# Reading a minibinder's interface with enterobactin synthase component D

The surface this binder covers combines an exposed strand edge with neighbouring helices and loops. It belongs to enterobactin synthase component D from *Pseudoduganella namucuonensis*. Every structure and binding change here comes from computation, with nothing measured in a lab.

Target: MDDSLASNIADTIIDQHERQLLAGPWRFSQGLSLVFSAKESFFKAAFPLVKRYFDFDGVRMVDIDYAAKRFSLRVAEPLAPELPRGRILTGSFQYDEKSVFTVLAQRPSLS

Starting binder: EKLKVKQKTKLKYDEEEDEIIVIDKIEYDIDDDPSEEELELFIKLLKELLEGKGSSVSVKVEFSDDFPERYKKILKLR

Predicted starting complex, target first:
């Protein structure tokens, strides 16, 4: 049985493709924290452009480079003229036993 | 049993690139091999960070000293 409550709750943060990305060198809790932190970093960086709430499914992690410690996000719905569906943003991460770090940068205006 | 999750955010502004830089850290004390119950609680606490409420979560947001007021104002409306 793989329909545990923990697995179902995690699906509110990640989808199947993101879950496959987390099959890397870390524990599930670390990987889930990475995706959560990355999406939060995106939300904060993008908010001056978007100026509205959007859920965890508004952006998806599509790549993790464990050696370079970089991740890529893809915009999953049109959030702003600068952030159309399909736009790729890249950030960096660090982690240890008890923490995850994400860094992401975004221009806050068109000009 | 008393799992805690902390989020610390630092917001910086790069004038040369005209970029907001977001640095987020999630700190947690979940076991290396957690029980199903501990994992469920962990995920719930991650989601509670969005609300910034609860005895088991803490959220701190810090803007760099020279962060532009126009963007700080927008981000604080959040």

The 78-residue binder pairs its second strand with that edge and lays its helices alongside. Each trial alters the best design so far, called the template. Target residues are labelled as such, and all others are the binder's.

## Trial 1

Loop residue D32 salt-bridges target R27, while L50, in the first helix, touches target F36, E40 and F56. Would D32P with L50A disrupt binding?

Result: No, predicted binding looks undisturbed, and the template stays. Proline hydrogen-bonds to target R27 through its backbone, and alanine still reaches both phenylalanines, perhaps preserving enough contact.

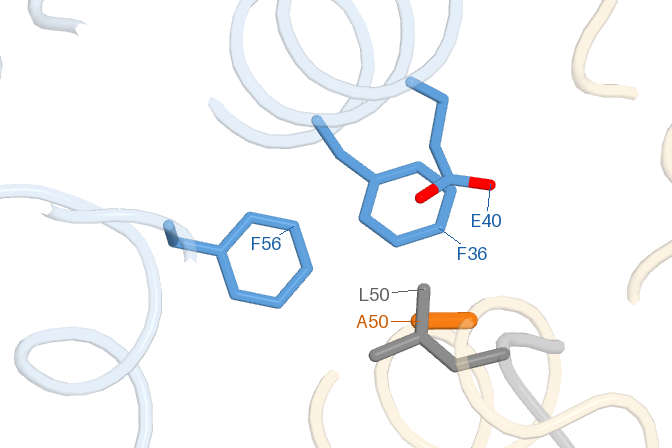
L50A beside target F36, E40 and F56, with the old side chain gray, the new one orange and target residues blue. Here and below, any dashes link polar atoms that lie close in one sampled model; a bond that most other predictions lack is treated as absent in the text.

## Trial 2

Y28 lies against target K98 to V100, and helix residue K47 hydrogen-bonds to target T12. What happens with Y28W and K47L?

Result: Predicted binding goes up, making this the template. Tryptophan additionally reaches target Q30 and S33, and leucine meets target T12 and I13. Either could help by burying more nonpolar surface.

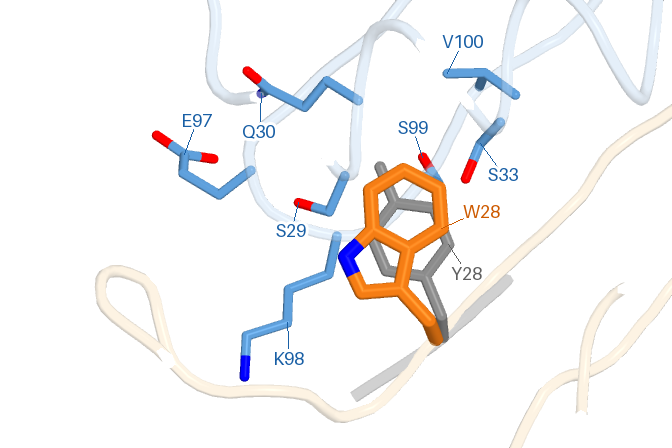
Y28W near target Q30, S33 and K98.

## Trial 3

L39 touches target A6 and F28, K44 target I9, L47 target T12 and I13, and I74 target F47. Would you keep L39I, K44D, L47V and I74E?

Result: Drop them; predicted binding suffers badly. Isoleucine retains only target F28, valine loses steady contact, and the acids merely graze the target. Thinner hydrophobic packing is a plausible cause.

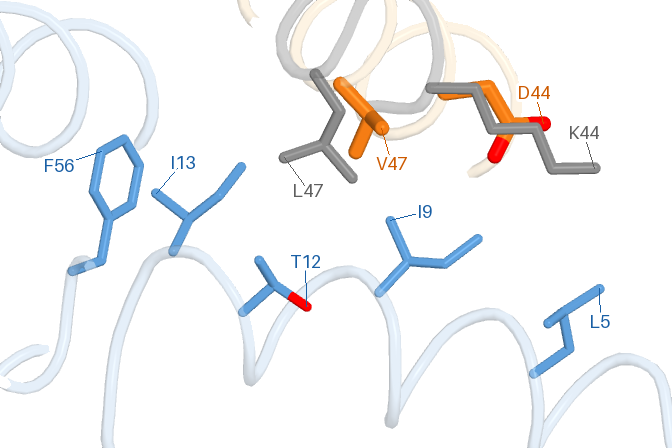
L47V and K44D near target I9, T12 and I13.

## Trial 4

Strand residue E19 rests on target A105 to R107, and L75, in the second helix, on target K44 and P48. Is the E19L, L75A variant better, worse or the same?

Result: The same, by prediction. Leucine keeps target Q106 and R107, while alanine loses contact, suggesting that L75 is dispensable here.

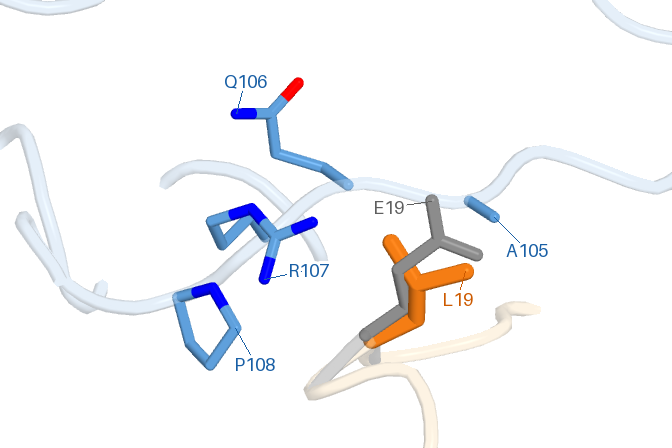
E19L beside target A105 to P108.

## Trial 5

D29 and I30 bond to target K98, while L39 and L47 anchor the first helix. Does the D29Q, I30D, L39Y, L47F variant bind more tightly?

Result: No, far less tightly in the prediction. Glutamine loses the salt bridge, tyrosine leaves target A6 and F28, and phenylalanine shifts to target I9. The rings may fit poorly where leucines sat.

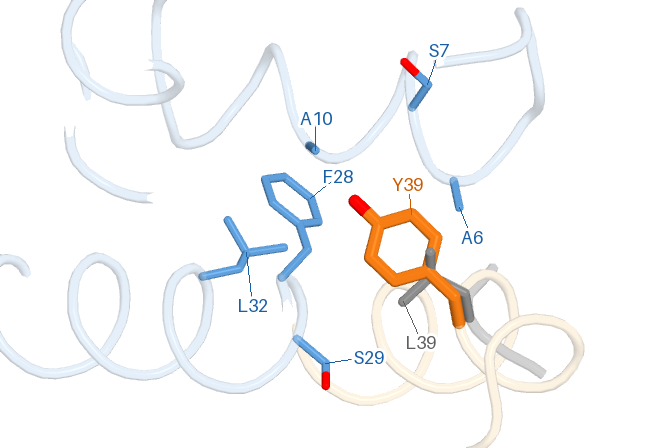
L39Y near target A6, F28 and S29.

## Trial 6

E17's backbone and D18's charge both engage target R107. Is the E17S, D18Q variant worse?

Result: No, it is predicted to be equivalent. Both replacements only brush that arginine, so these bonds probably contribute little.

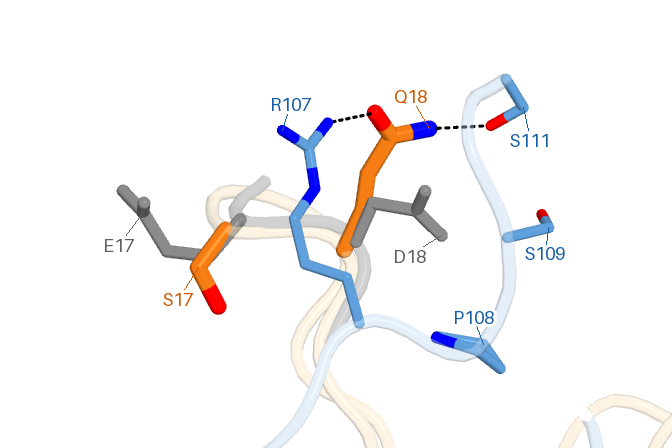
E17S and D18Q near target R107 and P108.

## Trial 7

Q7 grazes target F36, E40 and K44. E19 borders target A105, L50 target F36, and L75 target P48. Would Q7N, E19N, L50F and L75V disrupt binding?

Result: Yes, severely, according to the prediction. Both asparagines form hydrogen bonds, valine loses contact, and phenylalanine trades target E40 for target Y53. Since positions 19 and 75 tolerated earlier swaps, bulk at 50 is one suspect.

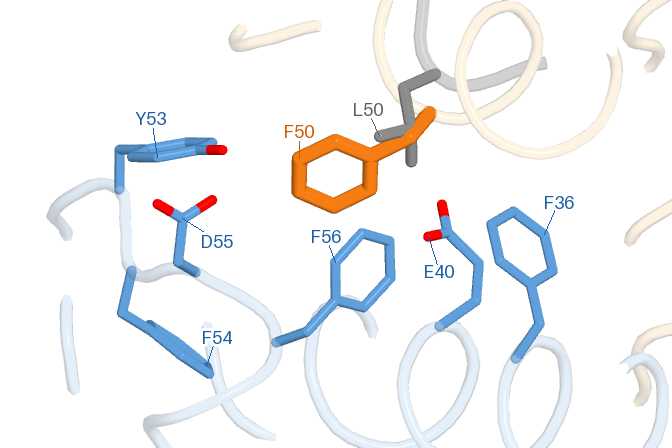
L50F among target F36, Y53 and F56.

## Trial 8

Q7 skims target E40, E19 meets target R107, W28 spans target Q30 to V100, and Y71 touches target P108. What happens with Q7R, E19L, W28T and Y71L?

Result: Predicted binding stays put. Arginine salt-bridges target E40, L71 adds target P48, and threonine keeps only the backbone bond to target K98. Either the gains compensate or tryptophan matters little.

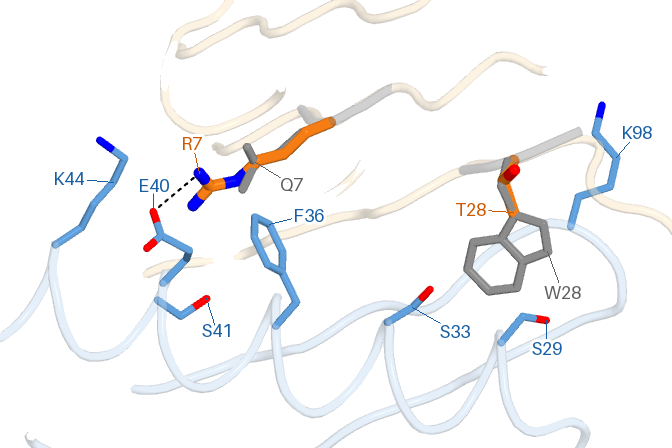
W28T and Q7R with target S33, E40 and K98.

## Trial 9

L11 grazes target K44, E17 bonds to target R107, and D29 to target K98. R78 salt-bridges target E40 and touches target F43, K44 and F47. Would you keep L11Q, E17M, D29L and R78Y?

Result: Drop them; predicted binding falls sharply. The bonds at 17 and 29 disappear, and tyrosine has no stable contact. These losses may add up.

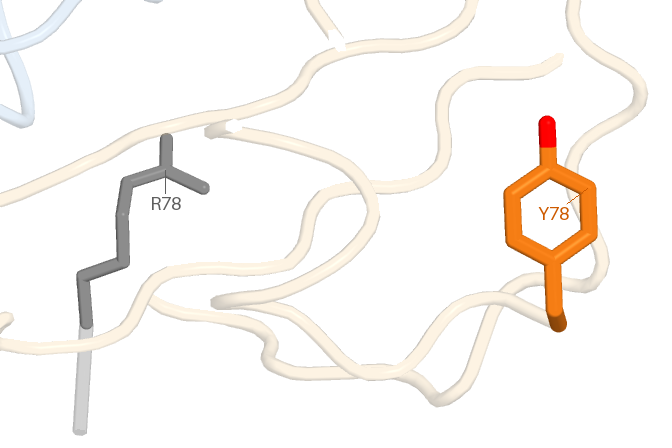
R78Y, with the old binder laid onto the new pose and no target residue close enough to draw.

## Trial 10

D18 pairs with target R107, D29 with target K98, and E36 with target S4, while F42 touches target S29. How does the D18E, D29E, E36K, F42L variant compare?

Result: It is predicted to bind about the same. The longer acids lose their salt bridges, but lysine finds target D3 and leucine keeps target S29. These peripheral charges seem negotiable.

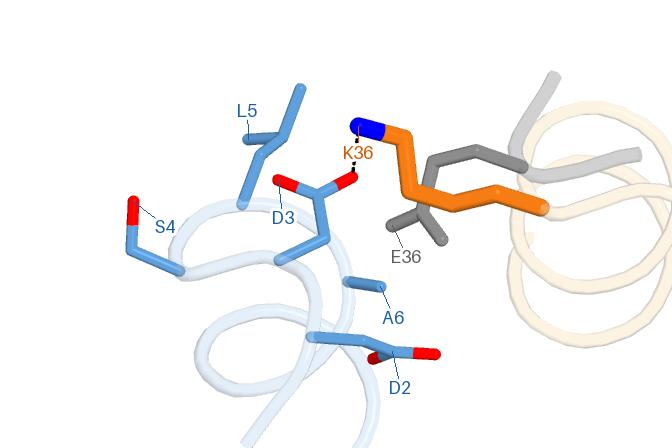
E36K near target D3 and S4.

## Trial 11

Y13 brushes target P108, K25 touches target F101, I26 target F36 and V100, and F42 target S29. Does the Y13H, K25R, I26M, F42M variant bind more tightly?

Result: No, predicted binding is much weaker. H13 and M42 lose some contact, but R25 and M26 keep their partners. The contacts do not explain so large a drop.

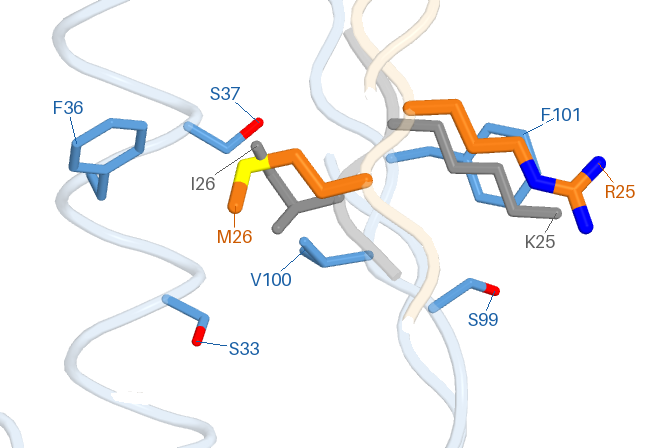
I26M and K25R near target F36, V100 and F101.

## Trial 12

L11 skims target K44. I20 rests on target P108 and pairs with the backbone of target Q106. Is the L11I, I20T variant worse?

Result: Yes, it is predicted to be worse. Isoleucine settles against target K44, while threonine keeps the pairing but trades target P108 for target A45. Position 20 may prefer a larger, nonpolar side chain.

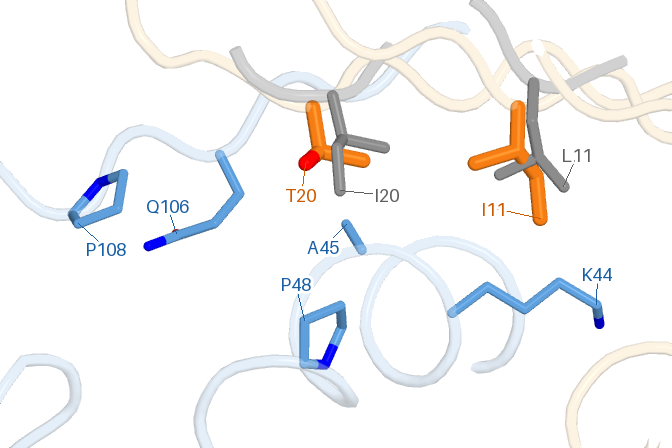
I20T and L11I near target K44, A45 and P108.

## Trial 13

I20 touches target P108, I23 target F101 and V103, D29 target K98, and E40 target L5 and A6. Would I20L, I23E, D29N and E40A disrupt binding?

Result: No, they enhance predicted binding, and this becomes the template. Leucine adds target P48, E23 and A40 retain their neighbours, and asparagine gives up the salt bridge. E36 gains bonds to the backbone of target L5 and A6, perhaps because the helix seats better.

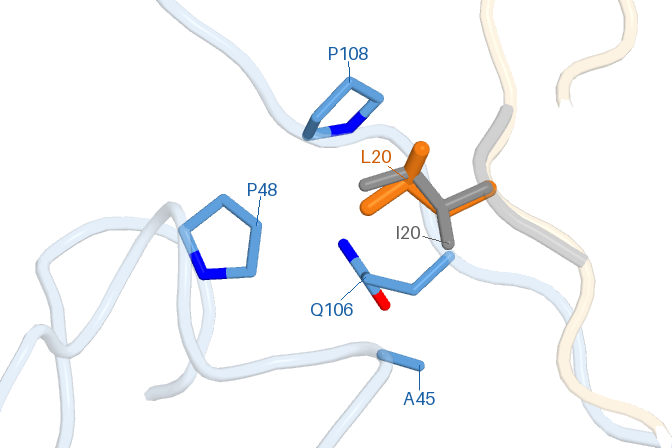
I20L between target P48 and P108.

## Trial 14

W28 covers target Q30 and S33, I30 bonds to target K98, D32 to target R27, and L39 touches target A6 and F28. What happens with W28S, I30L, D32E and L39M?

Result: Predicted binding holds steady. Serine keeps just its backbone bond, L30 and E32 lose their bonds, and methionine preserves leucine's contacts. Tryptophan again looks optional, hinting that K47L mattered more in trial 2.

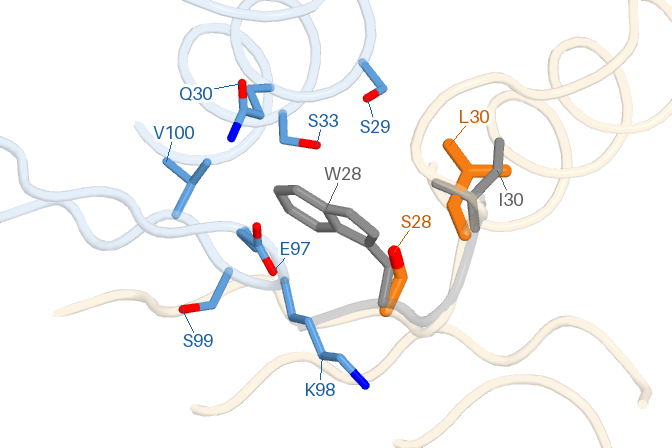
W28S and I30L near target S29, S33 and K98.

## Trial 15

Q7 and I21 barely reach the target. I26 sits on target F36 and S37, and I43 among target A6, I9, A10 and L32. Would you keep Q7M, I21L, I26K and I43E?

Result: Drop them; predicted binding falls steeply, with no reliable placement of the binder. Burying charges at 26 and 43 is a likely cost.

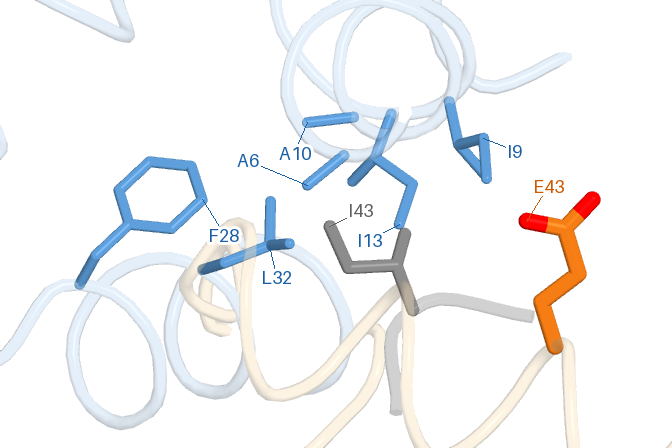
I43E near target I9 and L32, with the variant laid onto the earlier design's pose.

## Trial 16

L20 touches target P48 and P108, E27 target S99, D32 target R27, and R78 target F43 and K44. Is the L20I, E27Y, D32Y, R78L variant better, worse or the same?

Result: The same, as modelled. Isoleucine loses target P48, Y32 hydrogen-bonds to target R27, and L78 adds target F47. Apparently 78 needs no charge, and leucine at 20 may not explain trial 13's gain.

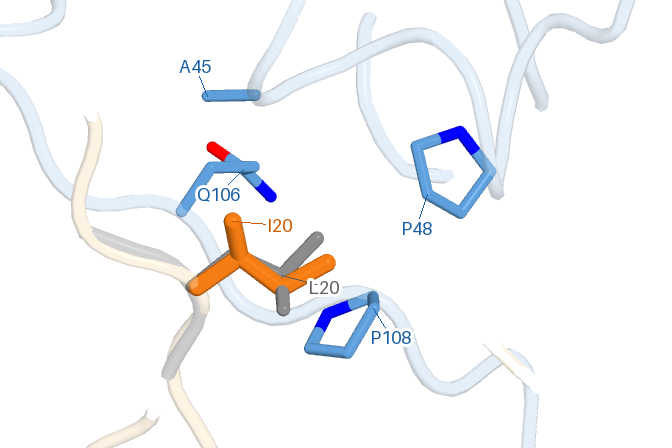
L20I near target P48 and P108.

## Trial 17

L3 has no lasting target contact, and I30's backbone bonds to target K98. Does the L3I, I30L variant bind more tightly?

Result: No, just as tightly in the prediction. These conservative loop swaps leave the contacts unchanged.

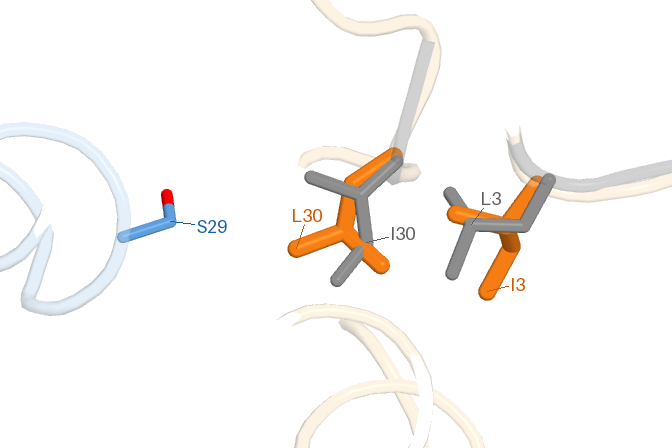
I30L and L3I, with target S29.

## Trial 18

L11 grazes target K44, I43 nestles against target A6, I9, A10 and L32, L49 touches target F36, and L75 target P48. Is the L11F, I43T, L49Q, L75A variant worse?

Result: Yes, far worse by prediction. Phenylalanine meets target K44, but threonine loses target A6, glutamine barely reaches target F36, and alanine loses contact. L75A was tolerated earlier, so suspicion falls on polarity at 43 and 49.

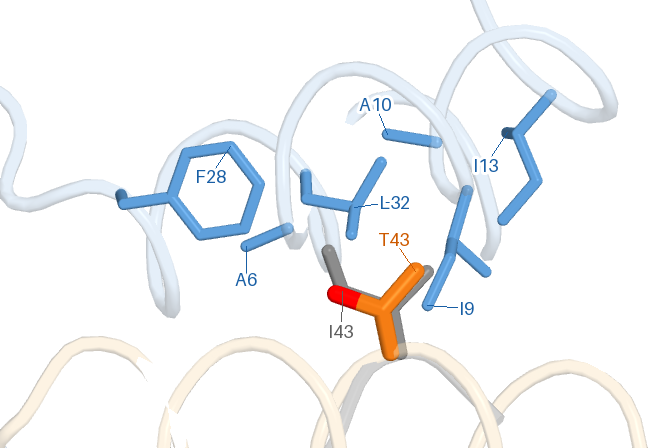
I43T among target A6, I9, A10 and L32.

## Trial 19

E19 touches target A105 and Q106, L20 and Y71 share target P48 and P108, and L50 meets target F36, E40 and F56. Would E19D, L20R, L50V and Y71A disrupt binding?

Result: Yes, predicted binding drops heavily. Aspartate salt-bridges target R107, but arginine leaves target P108, alanine loses both prolines, and valine keeps only target F36. As L50A was tolerated, uncovering the prolines seems the likelier cause.

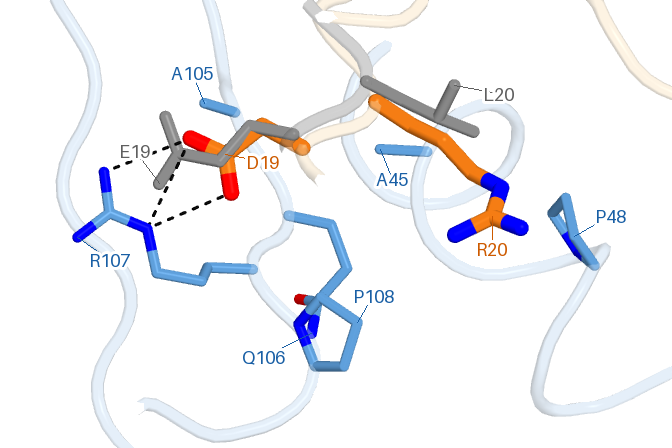
L20R and E19D near target P48, R107 and P108.

## What this target wants

The best design is trial 13's, carrying I20L, I23E, Y28W, D29N, E40A and K47L.

Final binder: EKLKVKQKTKLKYDEEEDELIVEDKIEWNIDDDPSEEELALFIKLLLELLEGKGSSVSVKVEFSDDFPERYKKILKLR

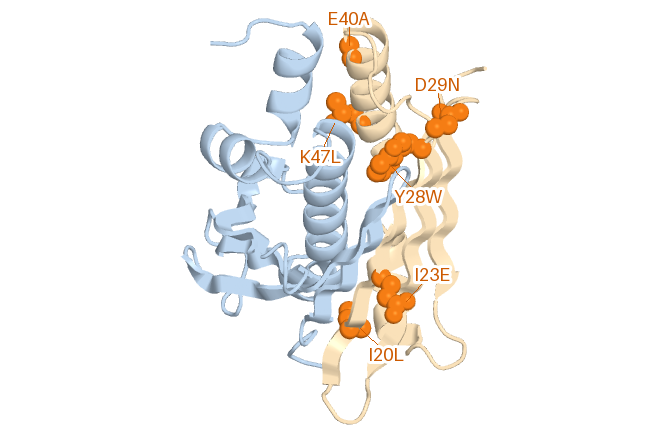
The final complex, with the target pale blue, the binder pale orange and changed side chains as orange spheres.

The predictions favor a paired strand flanked by hydrophobic packing, though grouped swaps leave individual roles uncertain. The backbones of 20, 22, 24, 26 and 28 pair with target Q106, L104, T102, V100 and K98. Along that strand, they favor leucine or isoleucine at 20, near target P108, and isoleucine at 26, against target F36.

In the first helix, they favor leucine or methionine at 39, isoleucine at 43, and leucine at 47 and 49, covering target A6, I9, I13, F28, L32 and F36. Position 71 appears to need a sizeable hydrophobic side chain beside target P48 and P108.

Peripheral salt bridges and the large ring at 28 look optional. The predictions argue against polar or charged side chains at 20, 26, 43 and 49, and against aromatic bulk at 39, 47 and 50.